A binder for this site must settle onto a surface rich in arginine and lysine, pairing with those flexible positive side chains while covering the nonpolar groups between them. The target is the small ribosomal subunit protein bS16c from Gracilaria tenuistipitata var. liui, and the binder is a helical miniprotein of 69 residues. All structures and effects described here are computed from models of the interface, not measured.

Target sequence: MLKIRLKRFGRKRQPSYRIIVIDSRKPRDGRPIEEIGFYSPLNNKSKINLIQVKKRIYQGAQPTKKVQQIISQFEKQN

Starting binder: SEREVRADLRMILSMIRSGDYEEALDAFRMFIKDPEYMRIARNHPRLRRYFLRIRRALREWLEAEARSQ

The predicted pose of the binder on its target:
């Protein structure tokens, strides 16, 4: 099953999250199949590849509730 | 900085409130690996409250998952 979730990464000065597609069936280190955007909670800014997000959801990928919220906010601003 | 730590802790708590515990656990594990963030969280009362609330919620979730095995 494919999931779209947040993964924290980052610089010591600023918390940042990648929006990633992963295969939850893979047991190992959880390497992402694809990075489709990012989100910064400090300034509530995001950048999302909406075409690729929608393609992955159409392919059956399940976004987490927080990812759904971030996508919706980005769509309203664009 | 205090603002950065606050934003990160609030984000993790937001994930918990949405029921996204696996994401929250991953983010929290990254947070606690940063000694500067941990220092700030320990020394600022409001941030320490956020931190403890997150830790408790994740611990309770992990215990509940273990029981449902």

Each round is compared with the reference, the best design so far, and swaps carry forward only when a variant becomes the reference. All swaps are in the binder.

## Round 1: S18N, D20L

With S18N in helix 1 and D20L in the following loop, predicted affinity falls sharply. In the reference, S18 grazes target K65 and D20 hydrogen-bonds to the backbone of target K66. Leucine cannot make that bond, which may explain why the variant has no reliable placement.

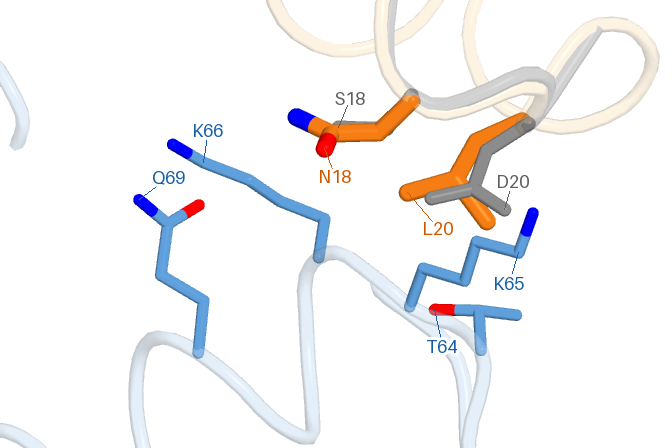
D20L and S18N overlaid on the reference pose near target T64, K65 and K66, with old side chains gray, new ones orange and target residues blue. Throughout, dashed lines are the polar contacts of just the one model drawn; the description keeps to bonds found in a majority of the models.

## Round 2: R3M, A7L, Y37F

Swapping R3M and A7L in helix 1 and Y37F in helix 3 lowers predicted affinity steeply. R3 and A7 rest against target L42, while Y37 skims target R8 and the K12–P15 loop. Greasier side chains might seem suited to L42, but the complex becomes uncertain and the contacts do not reveal why.

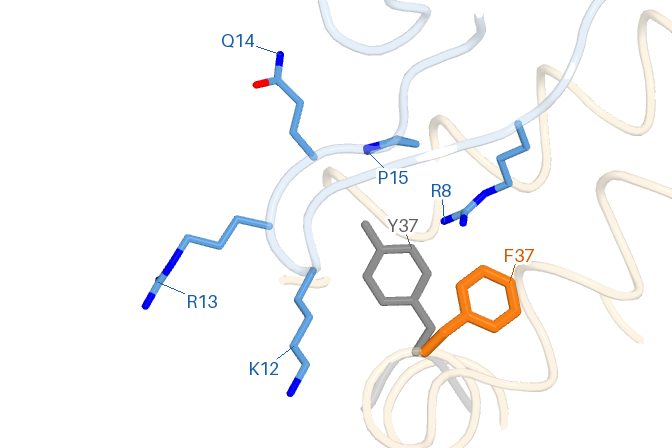
Y37F overlaid on the reference pose beside target R8 and K12–P15.

## Round 3: D26W

D26W, alone in helix 2, brings a large fall in predicted affinity. The aspartate forms a salt bridge with target R5, whereas the tryptophan variant has no dependable binding mode. Lost charge pairing, added bulk or both are likely responsible.

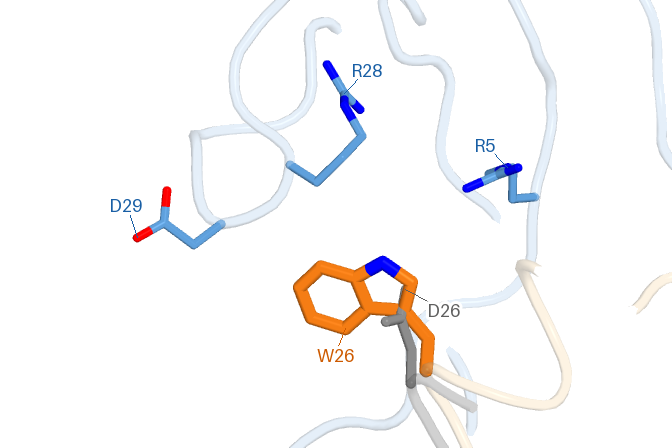
D26W with target R5, R28 and D29.

## Round 4: E4Q, D20N

For E4Q in helix 1 with D20N in the loop, predicted affinity falls far below the reference. E4 lies against target Q14 and P15, and D20 bonds to the target K66 backbone. The amides preserve shape, yet the binder no longer docks convincingly, suggesting that negative charge matters at one or both positions.

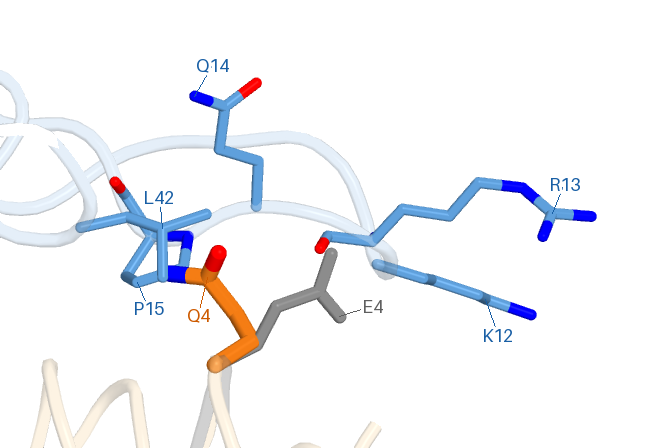
E4Q overlaid on the reference pose near target R13, Q14 and P15.

## Round 5: M30I

With M30I in helix 2, predicted affinity rises, and the variant becomes the reference. Methionine touches target R8, and isoleucine reaches target G10 as well. The branched, less flexible side chain plausibly fits better against the surface that glycine leaves open. The gain comes although binder D8 stops packing against target R8 and binder E22 loses its salt bridge to target K3.

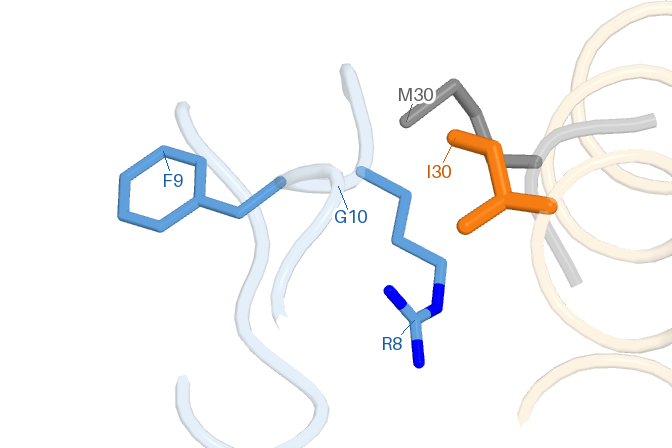
M30I with target R8, F9 and G10.

## Round 6: A7K, E22N, D34N

Combining A7K in helix 1, E22N in helix 2 and D34N in the loop after it makes predicted affinity fall steeply. A7 meets target L42, while E22 and D34 only brush target R28 and K12, respectively. No trustworthy complex emerges, perhaps because every swap makes the binder more positive against an already basic surface.

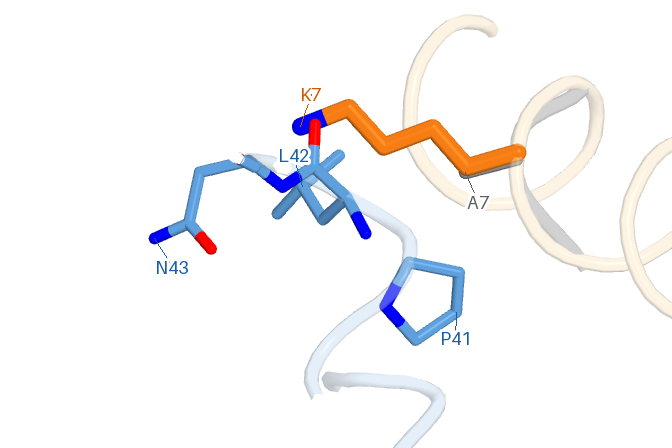
A7K overlaid on the reference pose near target P41, L42 and N43.

## Round 7: E22R, A27I

Predicted affinity falls heavily with E22R and A27I, both in helix 2. E22 sits at the fringe near target R28, and A27 nestles against target R8 and Y17. The variant's placement is unresolved. Arginine could repel target R28, and isoleucine could overfill the space that alanine occupies.

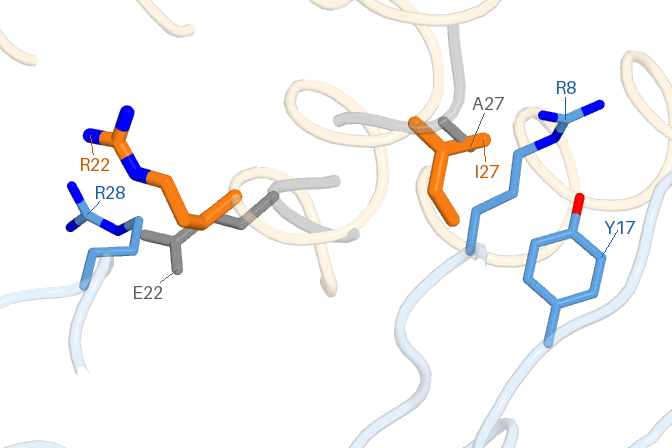
A27I and E22R with target R8, Y17 and R28.

## Round 8: R3Y, A7L, E23Q

R3Y and A7L in helix 1, with E23Q in helix 2, cause a large drop in predicted affinity. R3 and A7 contact target L42. E23 lies against target R5 and hydrogen-bonds to target T64 and the target L6 backbone. Glutamine replaces a charged acceptor with a neutral amide, one possible reason that no clear binding mode remains.

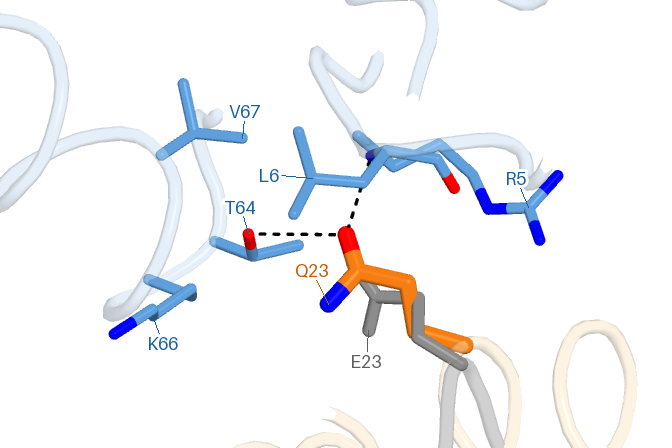
E23Q with target R5, L6 and T64.

## Round 9: D20Y, E23W

When the loop takes D20Y and helix 2 takes E23W, predicted affinity falls sharply. Both acids touch target T64 and bond to the target backbone, D20 at K66 and E23 at L6. Large aromatic rings probably cannot reproduce these close polar contacts, and the model finds no convincing arrangement.

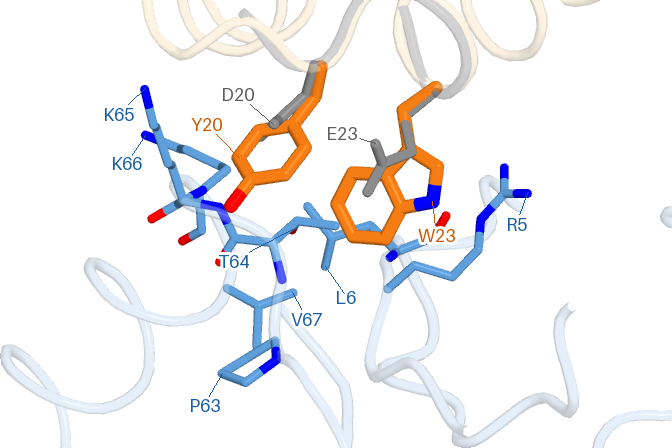
E23W and D20Y overlaid on the reference pose near target R5, L6, T64 and K66.

## Round 10: R10L, E22D, Y37Q

Predicted affinity rises with R10L in helix 1, E22D in helix 2 and Y37Q in helix 3, and all three carry forward. Position 10 has no lasting target contact before or after, though leucine removes a positive charge. D22 forms a salt bridge with target R28, which glutamate only brushed. Q37 rests against target R13, replacing tyrosine's hydrogen bond to that residue's backbone.

Binder D26 also gains a salt bridge to target K7, while binder S14 and D20 lose their hydrogen bonds to target K66. Better charge matching may contribute, but no single swap can be credited.

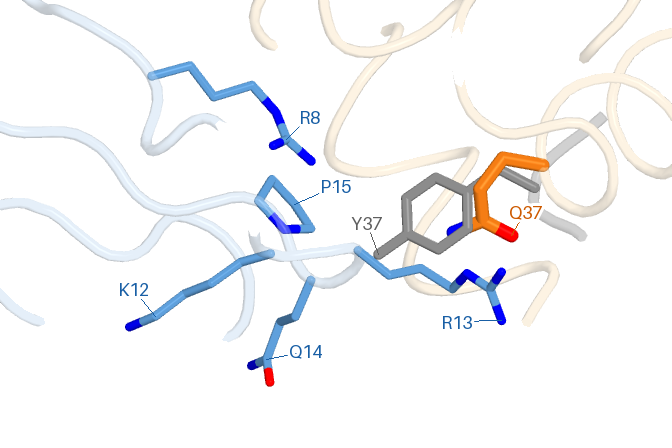
Y37Q with target R8 and K12–P15.

## Round 11: E23P, D26E, R29T

Making E23P, D26E and R29T together in helix 2 sends predicted affinity far down. The reference has E23 bonded to target L6 and T64, D26 paired with target R5 and K7, and R29 near the like charge of target R28. Any relief from that repulsion does not yield a credible complex. Proline removes the carboxylate and may distort the helix, while the longer E26 could be out of register.

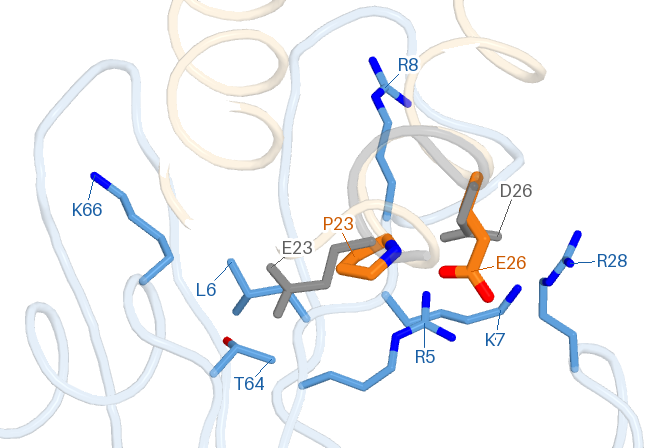
D26E and E23P overlaid on the reference pose near target R5, L6, K7 and T64.

## Round 12: R3E, D8E, I30D

With R3E and D8E in helix 1 and I30D in helix 2, predicted affinity falls by a wide margin. E3 still touches target L42, and E8 keeps the salt bridge to target R8 while adding a hydrogen bond to target Y17. D30 stays against target R8 but loses target G10.

Elsewhere, hydrogen bonds to target K66 return, binder D26 trades target K7 for target R28, and binder D22 loses its salt bridge. Placing a carboxylate where isoleucine packed may be costly. Added negative charge is evidently not enough by itself.

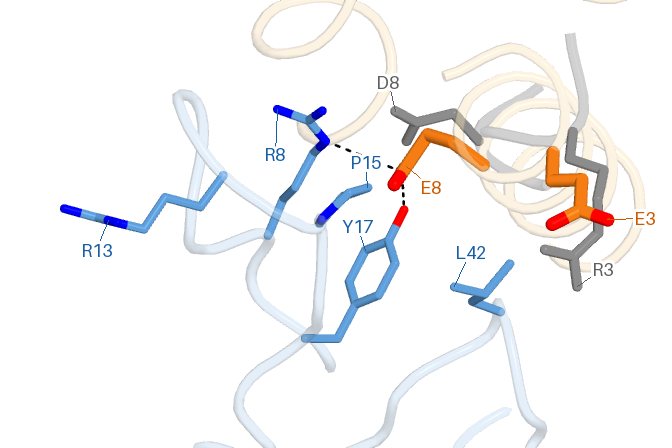
D8E and R3E with target R8, P15, Y17 and L42.

## Round 13: A7M, D22E

A7M in helix 1 and D22E in helix 2 raise predicted affinity, giving a new reference. Alanine reaches only target L42, whereas methionine spans target P15, P41 and L42, a nonpolar patch suited to a long, flexible side chain. The restored E22 gives up the salt bridge to target R28 and has no stable contact. Binder R3 gains a hydrogen bond to the target L42 backbone, and binder S14 regains one to target K66. Methionine's packing is the likelier benefit, although it is not tested alone.

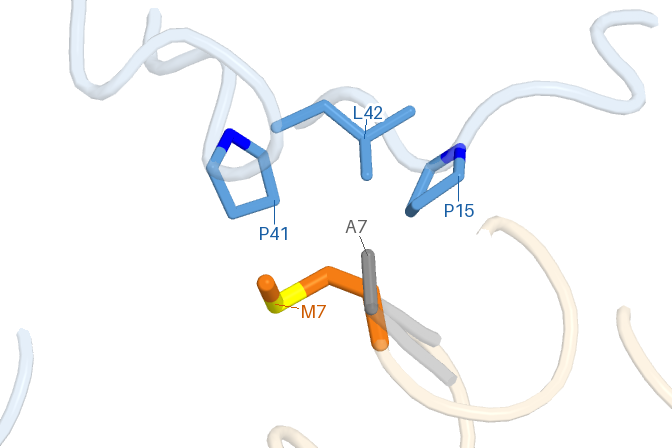
A7M with target P15, P41 and L42.

## Round 14: S18Q, E23Q

Pairing S18Q in helix 1 with E23Q in helix 2 produces a steep fall in predicted affinity. S18 sits against target K65, and E23 holds its bonds to target L6 and T64. The variant cannot be placed reliably. E23Q recurs from round 8 with a different partner, strengthening the suspicion that this carboxylate is needed.

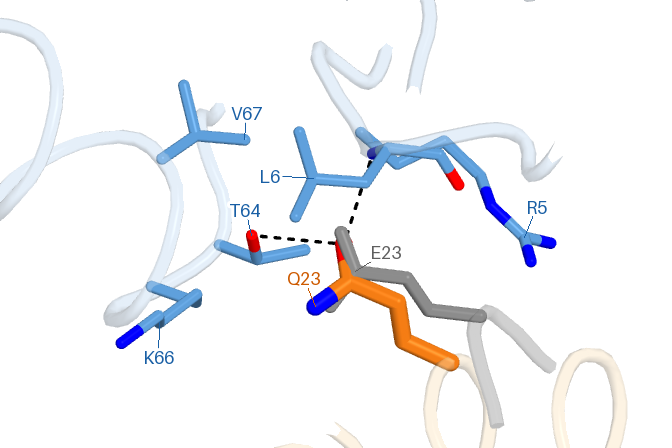
E23Q with target R5, L6 and T64.

## Round 15: E4D, E23V, I30R

Predicted affinity falls sharply with E4D in helix 1 and E23V and I30R in helix 2, leaving no well-defined complex. The shorter D4 may not cover target R13–P15 as E4 does. Valine cannot make the side-chain hydrogen bonds of E23, and R30 would put a positive charge where isoleucine meets target R8. Any of these could contribute.

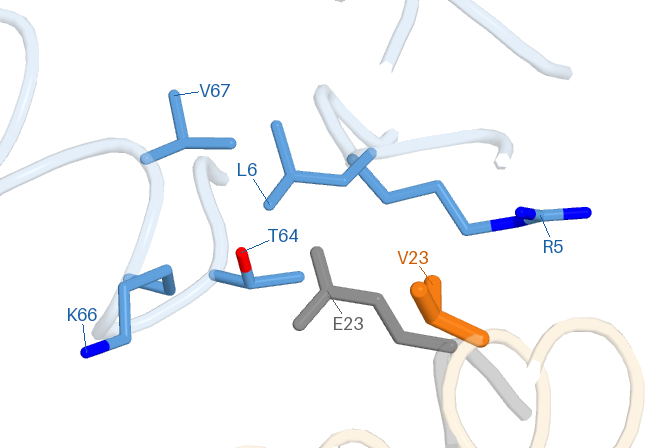
E23V overlaid on the reference pose near target R5, L6 and T64.

## Round 16: R3Q, D34A

R3Q in helix 1 and D34A in the loop after helix 2 leave predicted affinity essentially unchanged, so the reference stands. Q3 only grazes target L42, losing arginine's backbone hydrogen bond, and A34 gives up a salt bridge to target R13. Packing by binder D26 and Q37 also loosens. These contacts appear to contribute little, perhaps because they are exposed to water.

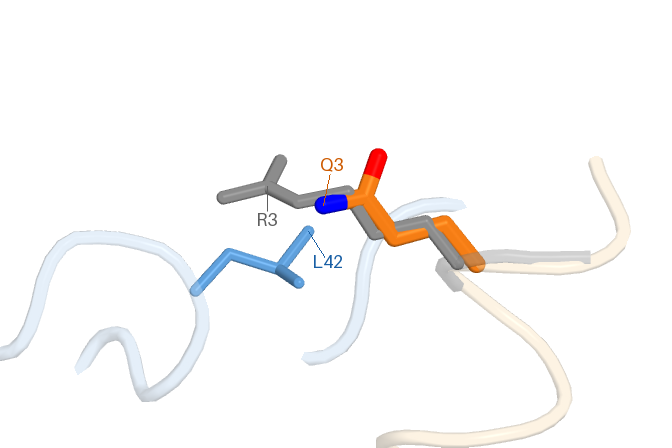
R3Q with target L42.

## Round 17: E36H

With E36H in helix 3, predicted affinity holds about level, and the swap is not kept. Both side chains lie against target R13, suggesting that this contact does not need an acid. Binder Q37 gains a hydrogen bond to the target R13 backbone, while binder R3, E4 and D26 lose contacts with target L42, R13 and K7, respectively.

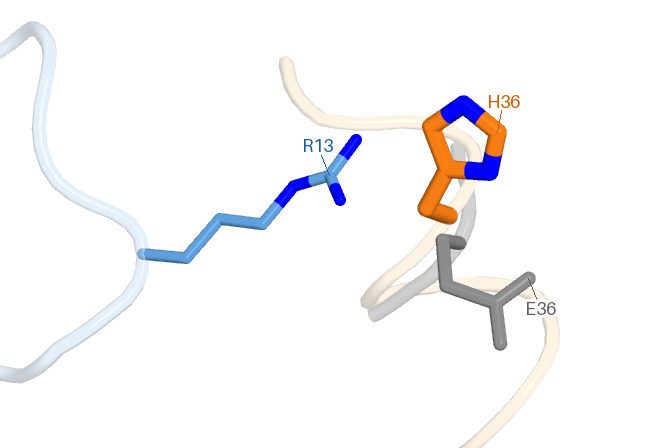
E36H with target R13.

## The resulting design

The best design comes from round 13 and differs from the start by A7M, R10L, M30I and Y37Q. Its predicted affinity is far higher, and its interface is modelled with confidence.

Final binder: SEREVRMDLLMILSMIRSGDYEEALDAFRIFIKDPEQMRIARNHPRLRRYFLRIRRALREWLEAEARSQ

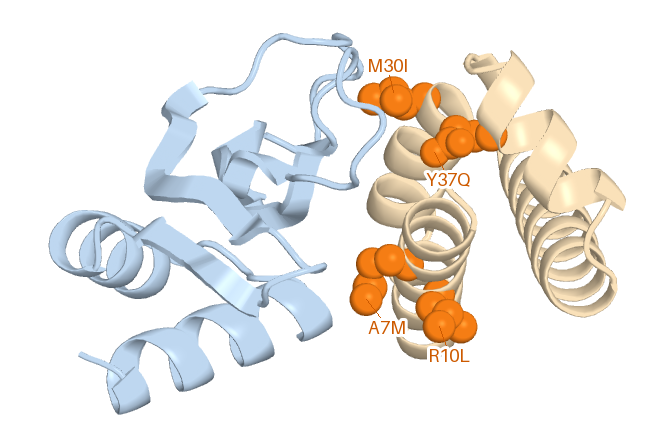
The final complex, with the target pale blue, the binder pale orange and side chains that differ from the start as orange spheres.

## What this target wants from a binder

The predictions favor well-placed acids alongside nonpolar packing. Binder D26 pairs with target R5 and K7, D8 pairs with target R8, E23 bonds to target L6 and T64, and D20 bonds to the backbone around target K65 and K66. Every variant altering D20, E23 or D26 has much lower predicted affinity, although only D26 is changed alone.

For packing, the models favor isoleucine at binder position 30 against target R8 and G10, and methionine at position 7 over target P15, P41 and L42. Binder M11 and M15 cover the area around target Y17 but are never varied. Positions 3, 34 and 36 tolerate some substitution.

The predictions argue against replacing the central acids with neutral or bulky residues, putting either charge at position 30, or adding positive charge that faces this basic surface.